Mutating a nanobody against a Rickettsiales InsH domain protein

The target was the Transposase InsH N-terminal domain-containing protein from Rickettsiales: MSEHQITMVSLDELVSTDHQYRRFKSLFNFKAVERELLVLETEANYKGYGTLRLFKCLLLQFMEDLSDRELECYLADSNAGKWFCDFALTKTTPDYSVFSKIRKKIGTNLLSKIFTNFGSVER

The starting nanobody, numbered sequentially rather than by an antibody scheme, was: QLQLVESGGGLVQPGGSLRLSCEASGFTSRINIMGWYRQAPGKQRELVAFIESKGITIYADSVKGRFTISRDNAKNTVYLQMNSLRPEDTAIYYCAALAKVSNRPYRYWGKGTPVTVSS

The two are predicted to dock like this:
Amino acid sequence: MSEHQITMVSLDELVSTDHQYRRFKSLFNFKAVERELLVLETEANYKGYGTLRLFKCLLLQFMEDLSDRELECYLADSNAGKWFCDFALTKTTPDYSVFSKIRKKIGTNLLSKIFTNFGSVER
Amino acid sequence: QLQLVESGGGLVQPGGSLRLSCEASGFTSRINIMGWYRQAPGKQRELVAFIESKGITIYADSVKGRFTISRDNAKNTVYLQMNSLRPEDTAIYYCAALAKVSNRPYRYWGKGTPVTVSS
């Protein structure tokens, strides 16, 4: 009896309130990039994942210092990663070729946006 | 203390080449992104090139095919090979880095190295 019971929980409940991804997600101003990313979405189909979600995947890739293939595996296995990128727990996550394609489409704006959206340290 | 120190700037004729270097010191963790911005007098600072620690590169359209960024992770050093230089490449070139320190991302800037392209 007990071995067949599954407690239904949201993905948000599976990620601790102190998780570093919550802090990083709050530090990035996604509204500053949403309009530009939506324009890219109307110009290209990225298998229905959405350009903003894929940008979040690339931001996660930066934070964890992952290759495209490592990112694919990480997202498939990590509840915190799925949470950060706004994947539902049961949604199929992208393969590595999707990340390569979206990176080329965003171009220099990707790294520049990542770079400019975090605090500056001058000395 | 965390520092980025540029070198290799100078005066060069159109069509010439320069190689910029930027050494990062005082960093105890891996630097996720290193690269270059430039700023010409009276203009906004603009992206030139970035390279991630895993080798992914991004170039501004204005420098593609002429500039090459590379990095030596063991030395925490980034290089910018600038070929086929034009007068419009004249600017102060700033080294830039984005690194996680205590699980927080921080941006770092160098003091800049001037590059002048004129006959």

All structures were modeled, and every binding effect is a prediction rather than a measurement.

The first mutant combined L98→Y and Y108→F in the binder's CDR3. The starting design had no reliable pose, so neither old residue had assignable contacts. The pair was a predicted regression from the start. Adding a hydroxyl-bearing ring at one site and removing a hydroxyl at the other left the pose uncertain and the result unexplained, and neither mutation was kept.

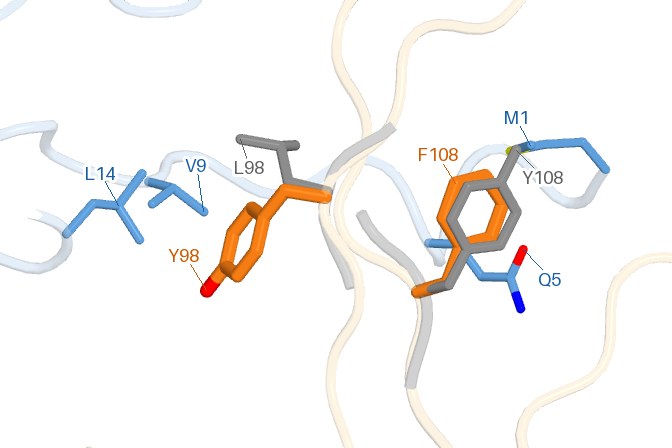
L98→Y and Y108→F near target M1, Q5, V9 and L14, with the old binder laid onto the new pose (old side chains gray, new ones orange, target residues blue). The close-ups each come from a single predicted structure, whose polar contacts are dashed; the discussion ignores those that don't recur across predictions.

Next, R104→D, P105→R and R107→M rearranged the charges of the starting CDR3, again with no known contacts. Against the start, this mutant likely lost on binding. It could not be placed with confidence either, so no structural reason emerged, and the start remained the working design.

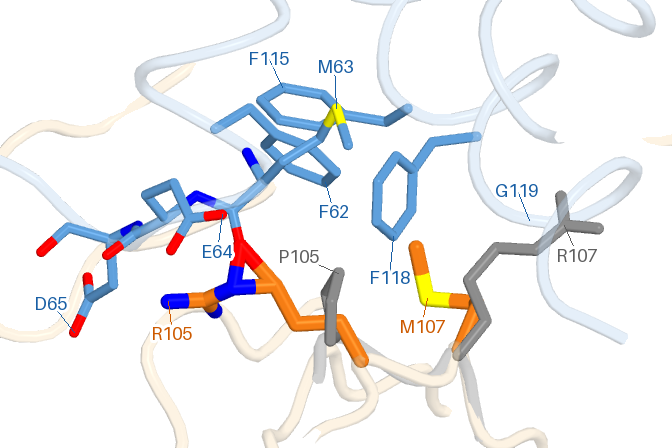
R107→M and P105→R near target F62, M63, F115 and F118, with the old binder laid onto the new pose.

I58→E in CDR2 was then paired with P105→F in CDR3, both at sites without established partners. Together they were predicted to make the nanobody bind far better, and this became the working design. A defined pose appeared. Binder E58 lay against target T108 through L111 and hydrogen-bonded to the backbone of L110, L111 and S112, while binder F105 nestled among target F24, F62, M63 and F118. The carboxylate plausibly satisfied backbone amides near the start of a helix and the ring covered a hydrophobic patch, but their contributions were not separated.

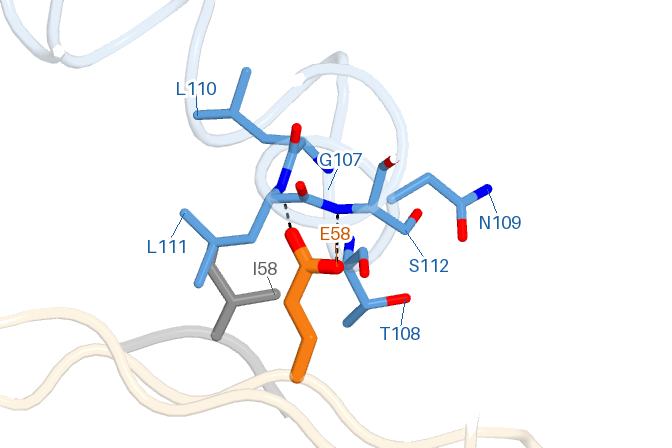
I58→E beside target G107 through S112.

E58→D shortened that acidic side chain, and R107→L replaced a CDR3 arginine that formed a salt bridge with target E122, rested on F115 and hydrogen-bonded to the backbone of F115, F118 and R123. Predicted affinity declined sharply, and the pair was dropped. The pose became uncertain. Aspartate may have fallen short of the target backbone, though the loss of the arginine's contacts could also have mattered.

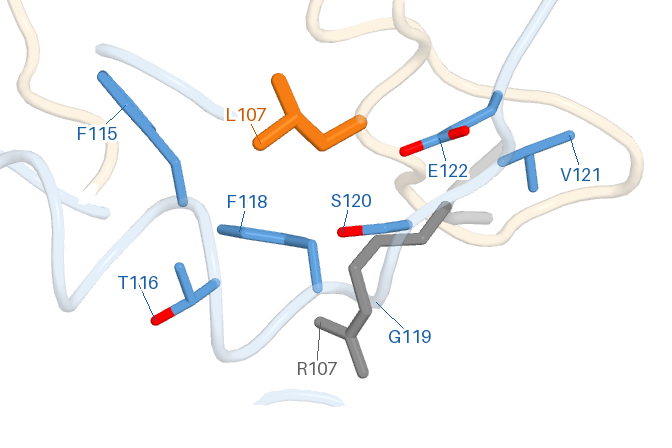
R107→L beside target F115, F118 and E122.

K100→A trimmed a CDR3 lysine that only grazed target Q20. The complex was likely about as tight as with the working design, which kept K100. Alanine made no lasting contact. Elsewhere, binder I33 gained contact with target F115, and binder N103 lost a backbone hydrogen bond to target R23. The lysine appeared to contribute little in this pose.

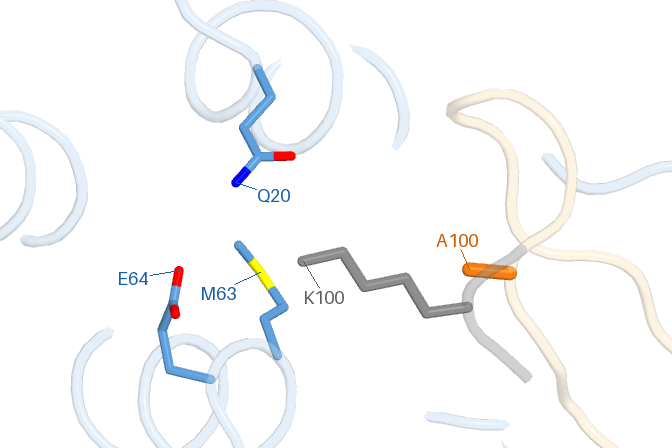
K100→A near target Q20, M63 and E64.

A97→M enlarged a CDR3 residue that brushed target F115, while F105→E replaced the ring lying among target F24, F62, M63 and F118. The computed effect on binding was strongly unfavorable, and neither was retained. No dependable pose remained. Burying a carboxylate in that hydrophobic patch would probably be costly, although crowding by methionine could not be excluded.

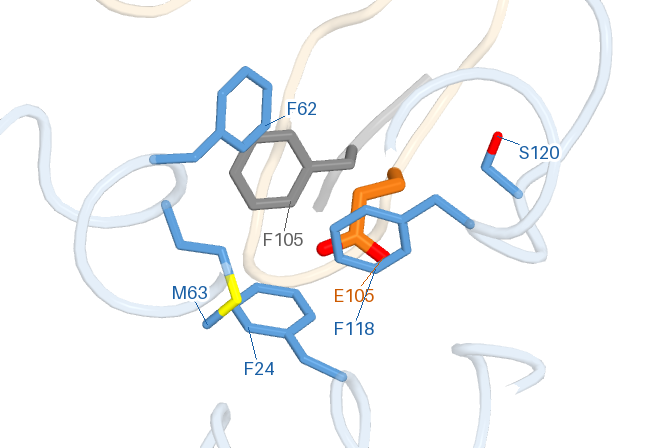
F105→E among target F24, F62, M63 and F118, with the mutant laid onto the earlier pose.

E58→I and R107→P removed the binder's glutamate from the backbone of target L110 through S112 and its arginine from target F115 and E122. The prediction was a large regression, so the working design stood. The mutant had no settled placement. Isoleucine cannot make the glutamate's side-chain hydrogen bonds, and proline restricts the loop and lacks a backbone NH, so either could have been responsible.

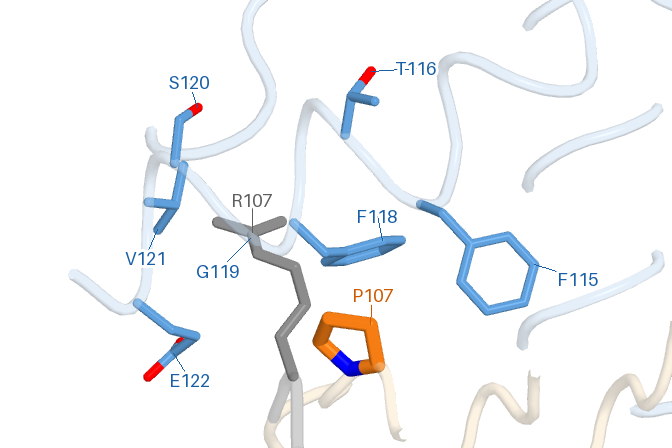
R107→P beside target F115, F118 and E122.

N32→L in CDR1 changed a residue that touched target F62 and hydrogen-bonded to its backbone, and F50→L in CDR2 changed one lying on target L111, S112 and F115. Against the working design, the pair likely tied on binding and was not adopted. Binder L32 still touched F62 without the hydrogen bond, and binder L50 kept L111 and S112 but lost F115. Binder I33 picked up target F115, perhaps compensating for the missing ring.

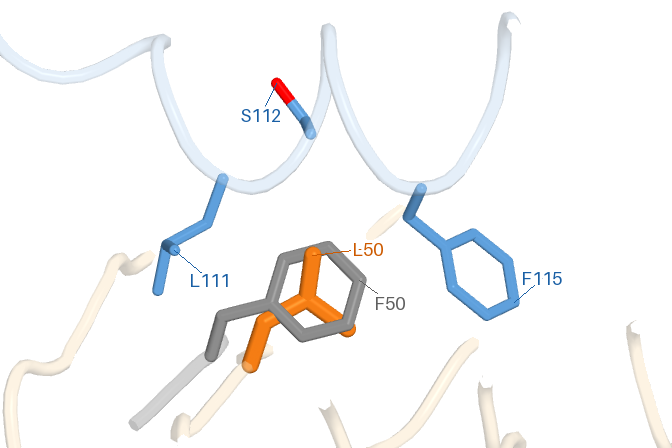
F50→L beside target L111, S112 and F115.

I56→L altered a CDR2 residue that scarcely reached target L111. This single mutation was predicted to make the nanobody bind better and was carried forward. Leucine packed against L111, and neighboring binder E58 gained packing and a further hydrogen bond with target S112 while losing its packing on L110. Moving the branch point outward probably let a side chain of the same size fit the surface more closely.

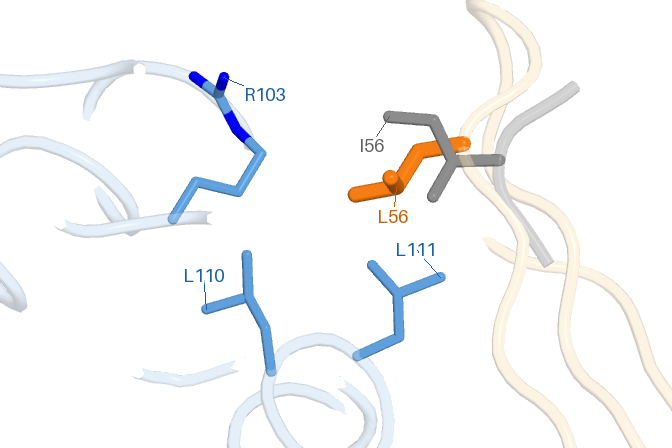
I56→L near target R103, L110 and L111.

F105→W enlarged the binder's ring on the target F24, F62, M63 and F118 patch, and R107→I replaced the arginine paired with target E122. Modeled affinity declined, and the mutant was set aside. Tryptophan kept the same partners, while isoleucine lay on target F115, F118 and S120 without the arginine's polar bonds. Binder N32 also lost its hydrogen bond to target F62, as did binder S53 and K54 to target D65. These polar losses may have outweighed the added nonpolar contact.

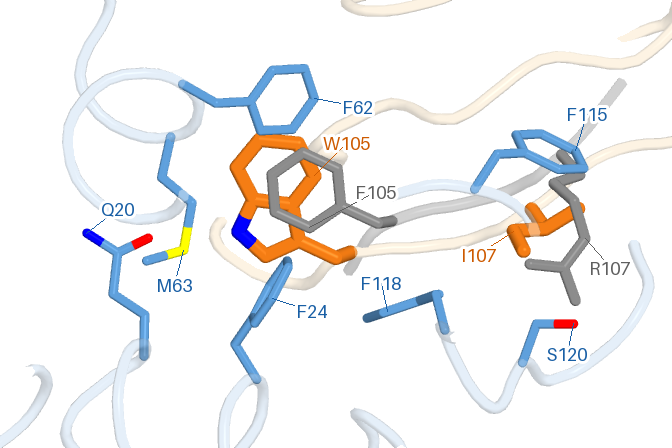
R107→I and F105→W among target F24, F62, M63, F115, F118 and S120.

K54→R changed a CDR2 lysine that touched target D65 and L66 and hydrogen-bonded to the D65 backbone. It came with R107→F, at the binder position facing target F115 and E122. The complex was likely far looser than with the working design, and both were discarded. With no trustworthy pose, the contacts could not show whether either bulkier group was at fault.

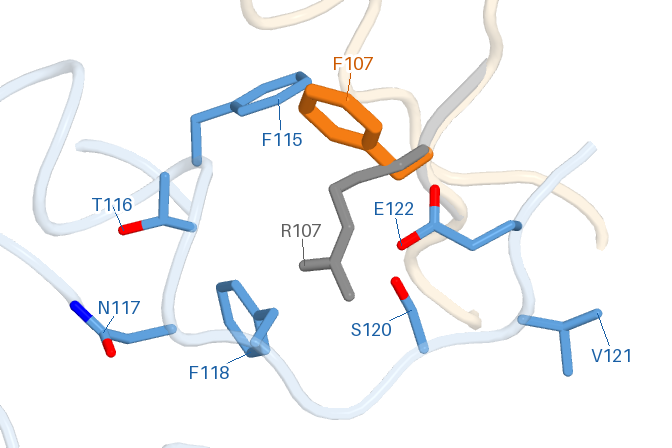
R107→F near target F115, F118 and E122, with the mutant laid onto the earlier pose.

E52→T removed a CDR2 carboxylate that touched target L111 but sat close to the like-charged D65, and R107→I again removed the salt bridge to target E122. The predicted effect on binding was favorable, and both entered the working design. The pose shifted. Binder T52 met target F62, and binder I107 lay on target F115 and S120, with backbone hydrogen bonds to G119 and V121. Binder N32 gained a hydrogen bond to the target M63 backbone, and binder I33 moved from target L111 and I114 to F115. Since R107→I had also appeared in a losing mutant, relief of charge repulsion was a plausible explanation, though E52→T was never tested alone.

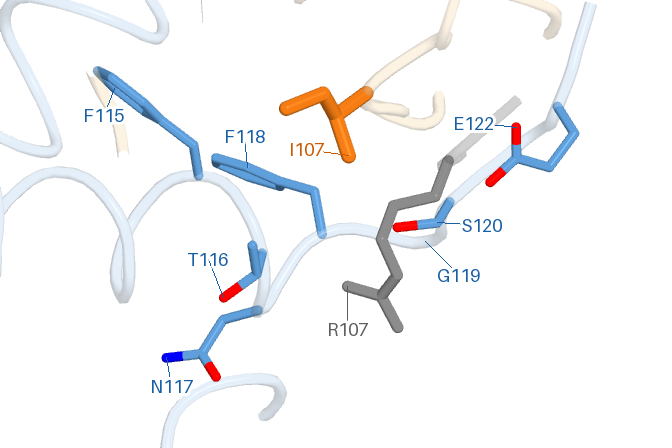
R107→I beside target F115, G119, S120 and E122.

F50→K and Y59→H followed in CDR2, where the phenylalanine now covered target F62, L111 and F115 and the tyrosine only skimmed target T108. The pair was a large predicted regression and was not kept. The model no longer settled on a pose. Placing a charge on that hydrophobic surface seemed the likelier cause, particularly as nonpolar leucine had earlier been tolerated at binder position 50.

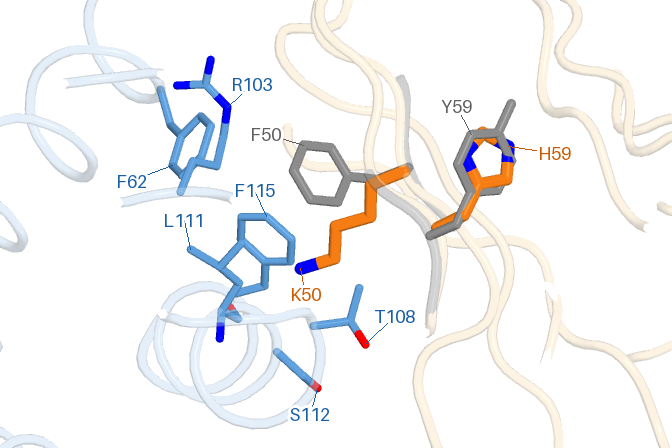
F50→K and Y59→H near target F62, T108, L111 and F115, with the mutant laid onto the earlier pose.

E58→I was next combined with F105→R. In the shifted pose, binder E58 touched target R103 and K104, forming a salt bridge with R103, and binder F105 lay on target F24, M63 and F118. The mutant likely lost heavily on binding against the working design, which stayed in place. The pose moved again. Binder I58 touched target R103 and L111, while binder R105 left target F24, hydrogen-bonded to the M63 backbone and paired with E122. Those new polar bonds apparently did not make up for the lost aromatic packing and glutamate salt bridge.

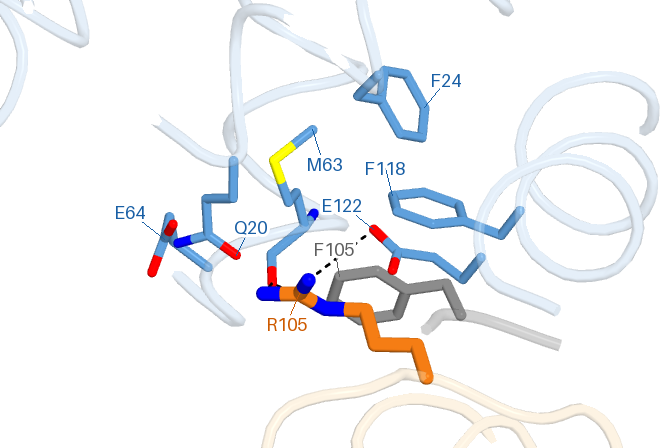
F105→R near target F24, M63, F118 and E122.

S53→R in CDR2 came with A96→I and F105→W in CDR3. The serine hydrogen-bonded to target D65, the alanine had no stable target contact, and the phenylalanine sat on target F24, M63 and F118. The combination was predicted to make the nanobody bind better, and all three were kept. Binder R53 formed a salt bridge with D65, binder W105 retained the ring's partners, and binder I96 stayed off the target. Binder L47 and E58 gained contact with target L111, although backbone hydrogen bonds to target R23 and G119 were lost. The new charge pair may have helped, but no mutation was isolated, and tryptophan had also been part of an earlier loss.

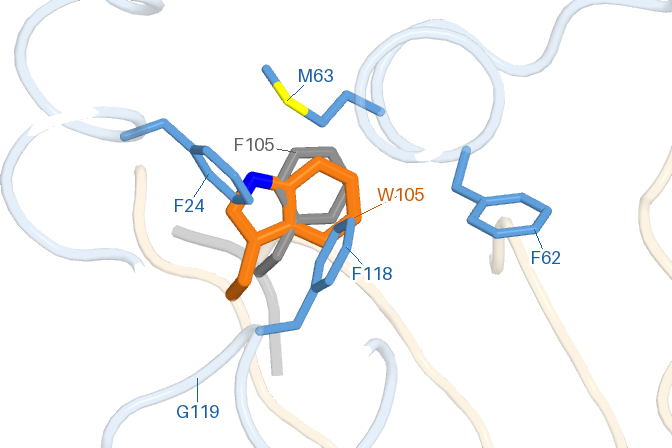
F105→W among target F24, F62, M63, F118 and G119.

That mutant was the best design overall, with a confident modeled interface and far better predicted binding than the start. It carried E52→T, S53→R, I56→L, I58→E, A96→I, P105→W and R107→I: QLQLVESGGGLVQPGGSLRLSCEASGFTSRINIMGWYRQAPGKQRELVAFITRKGLTEYADSVKGRFTISRDNAKNTVYLQMNSLRPEDTAIYYCIALAKVSNRWYIYWGKGTPVTVSS

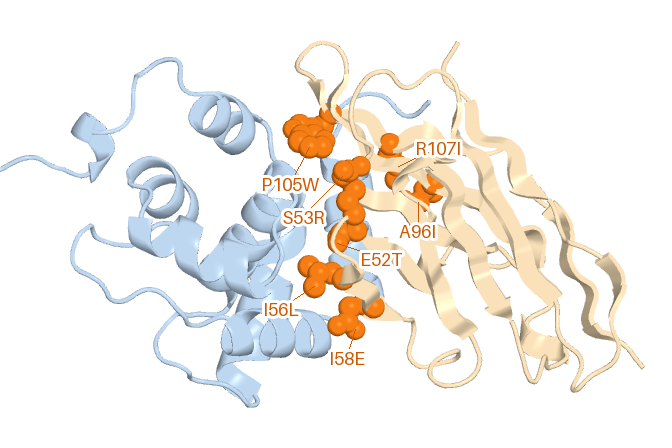
The final complex, with the target pale blue, the binder pale orange and the side chains that differ from the start as orange spheres.

Overall, the predictions favored nonpolar cover for the target's hydrophobic surface. That meant an aromatic residue at binder position 105 against target F24, M63 and F118, phenylalanine or leucine at binder position 50 over target L111, and leucine rather than isoleucine at binder position 56, the only gain traced to a single mutation. In the final pose, that leucine lay against target Q61 and R103. Binder I33, L47 and I107 gathered around target F115, though isoleucine at 107 came out ahead only alongside T52.

Around this core, the predictions favored neutral or positive binder residues near target D65: R30 and R53 formed salt bridges with it, K54 bonded to its backbone and paired with target E70, and T52 replaced a like charge. They also favored glutamate at binder position 58, which ended against target R103, K104 and L111. The changes to avoid, each inferred from combined mutations, were a charge at binder position 50 or 105, an acid beside target D65, aspartate or isoleucine at binder position 58, and possibly leucine, proline or phenylalanine at binder position 107.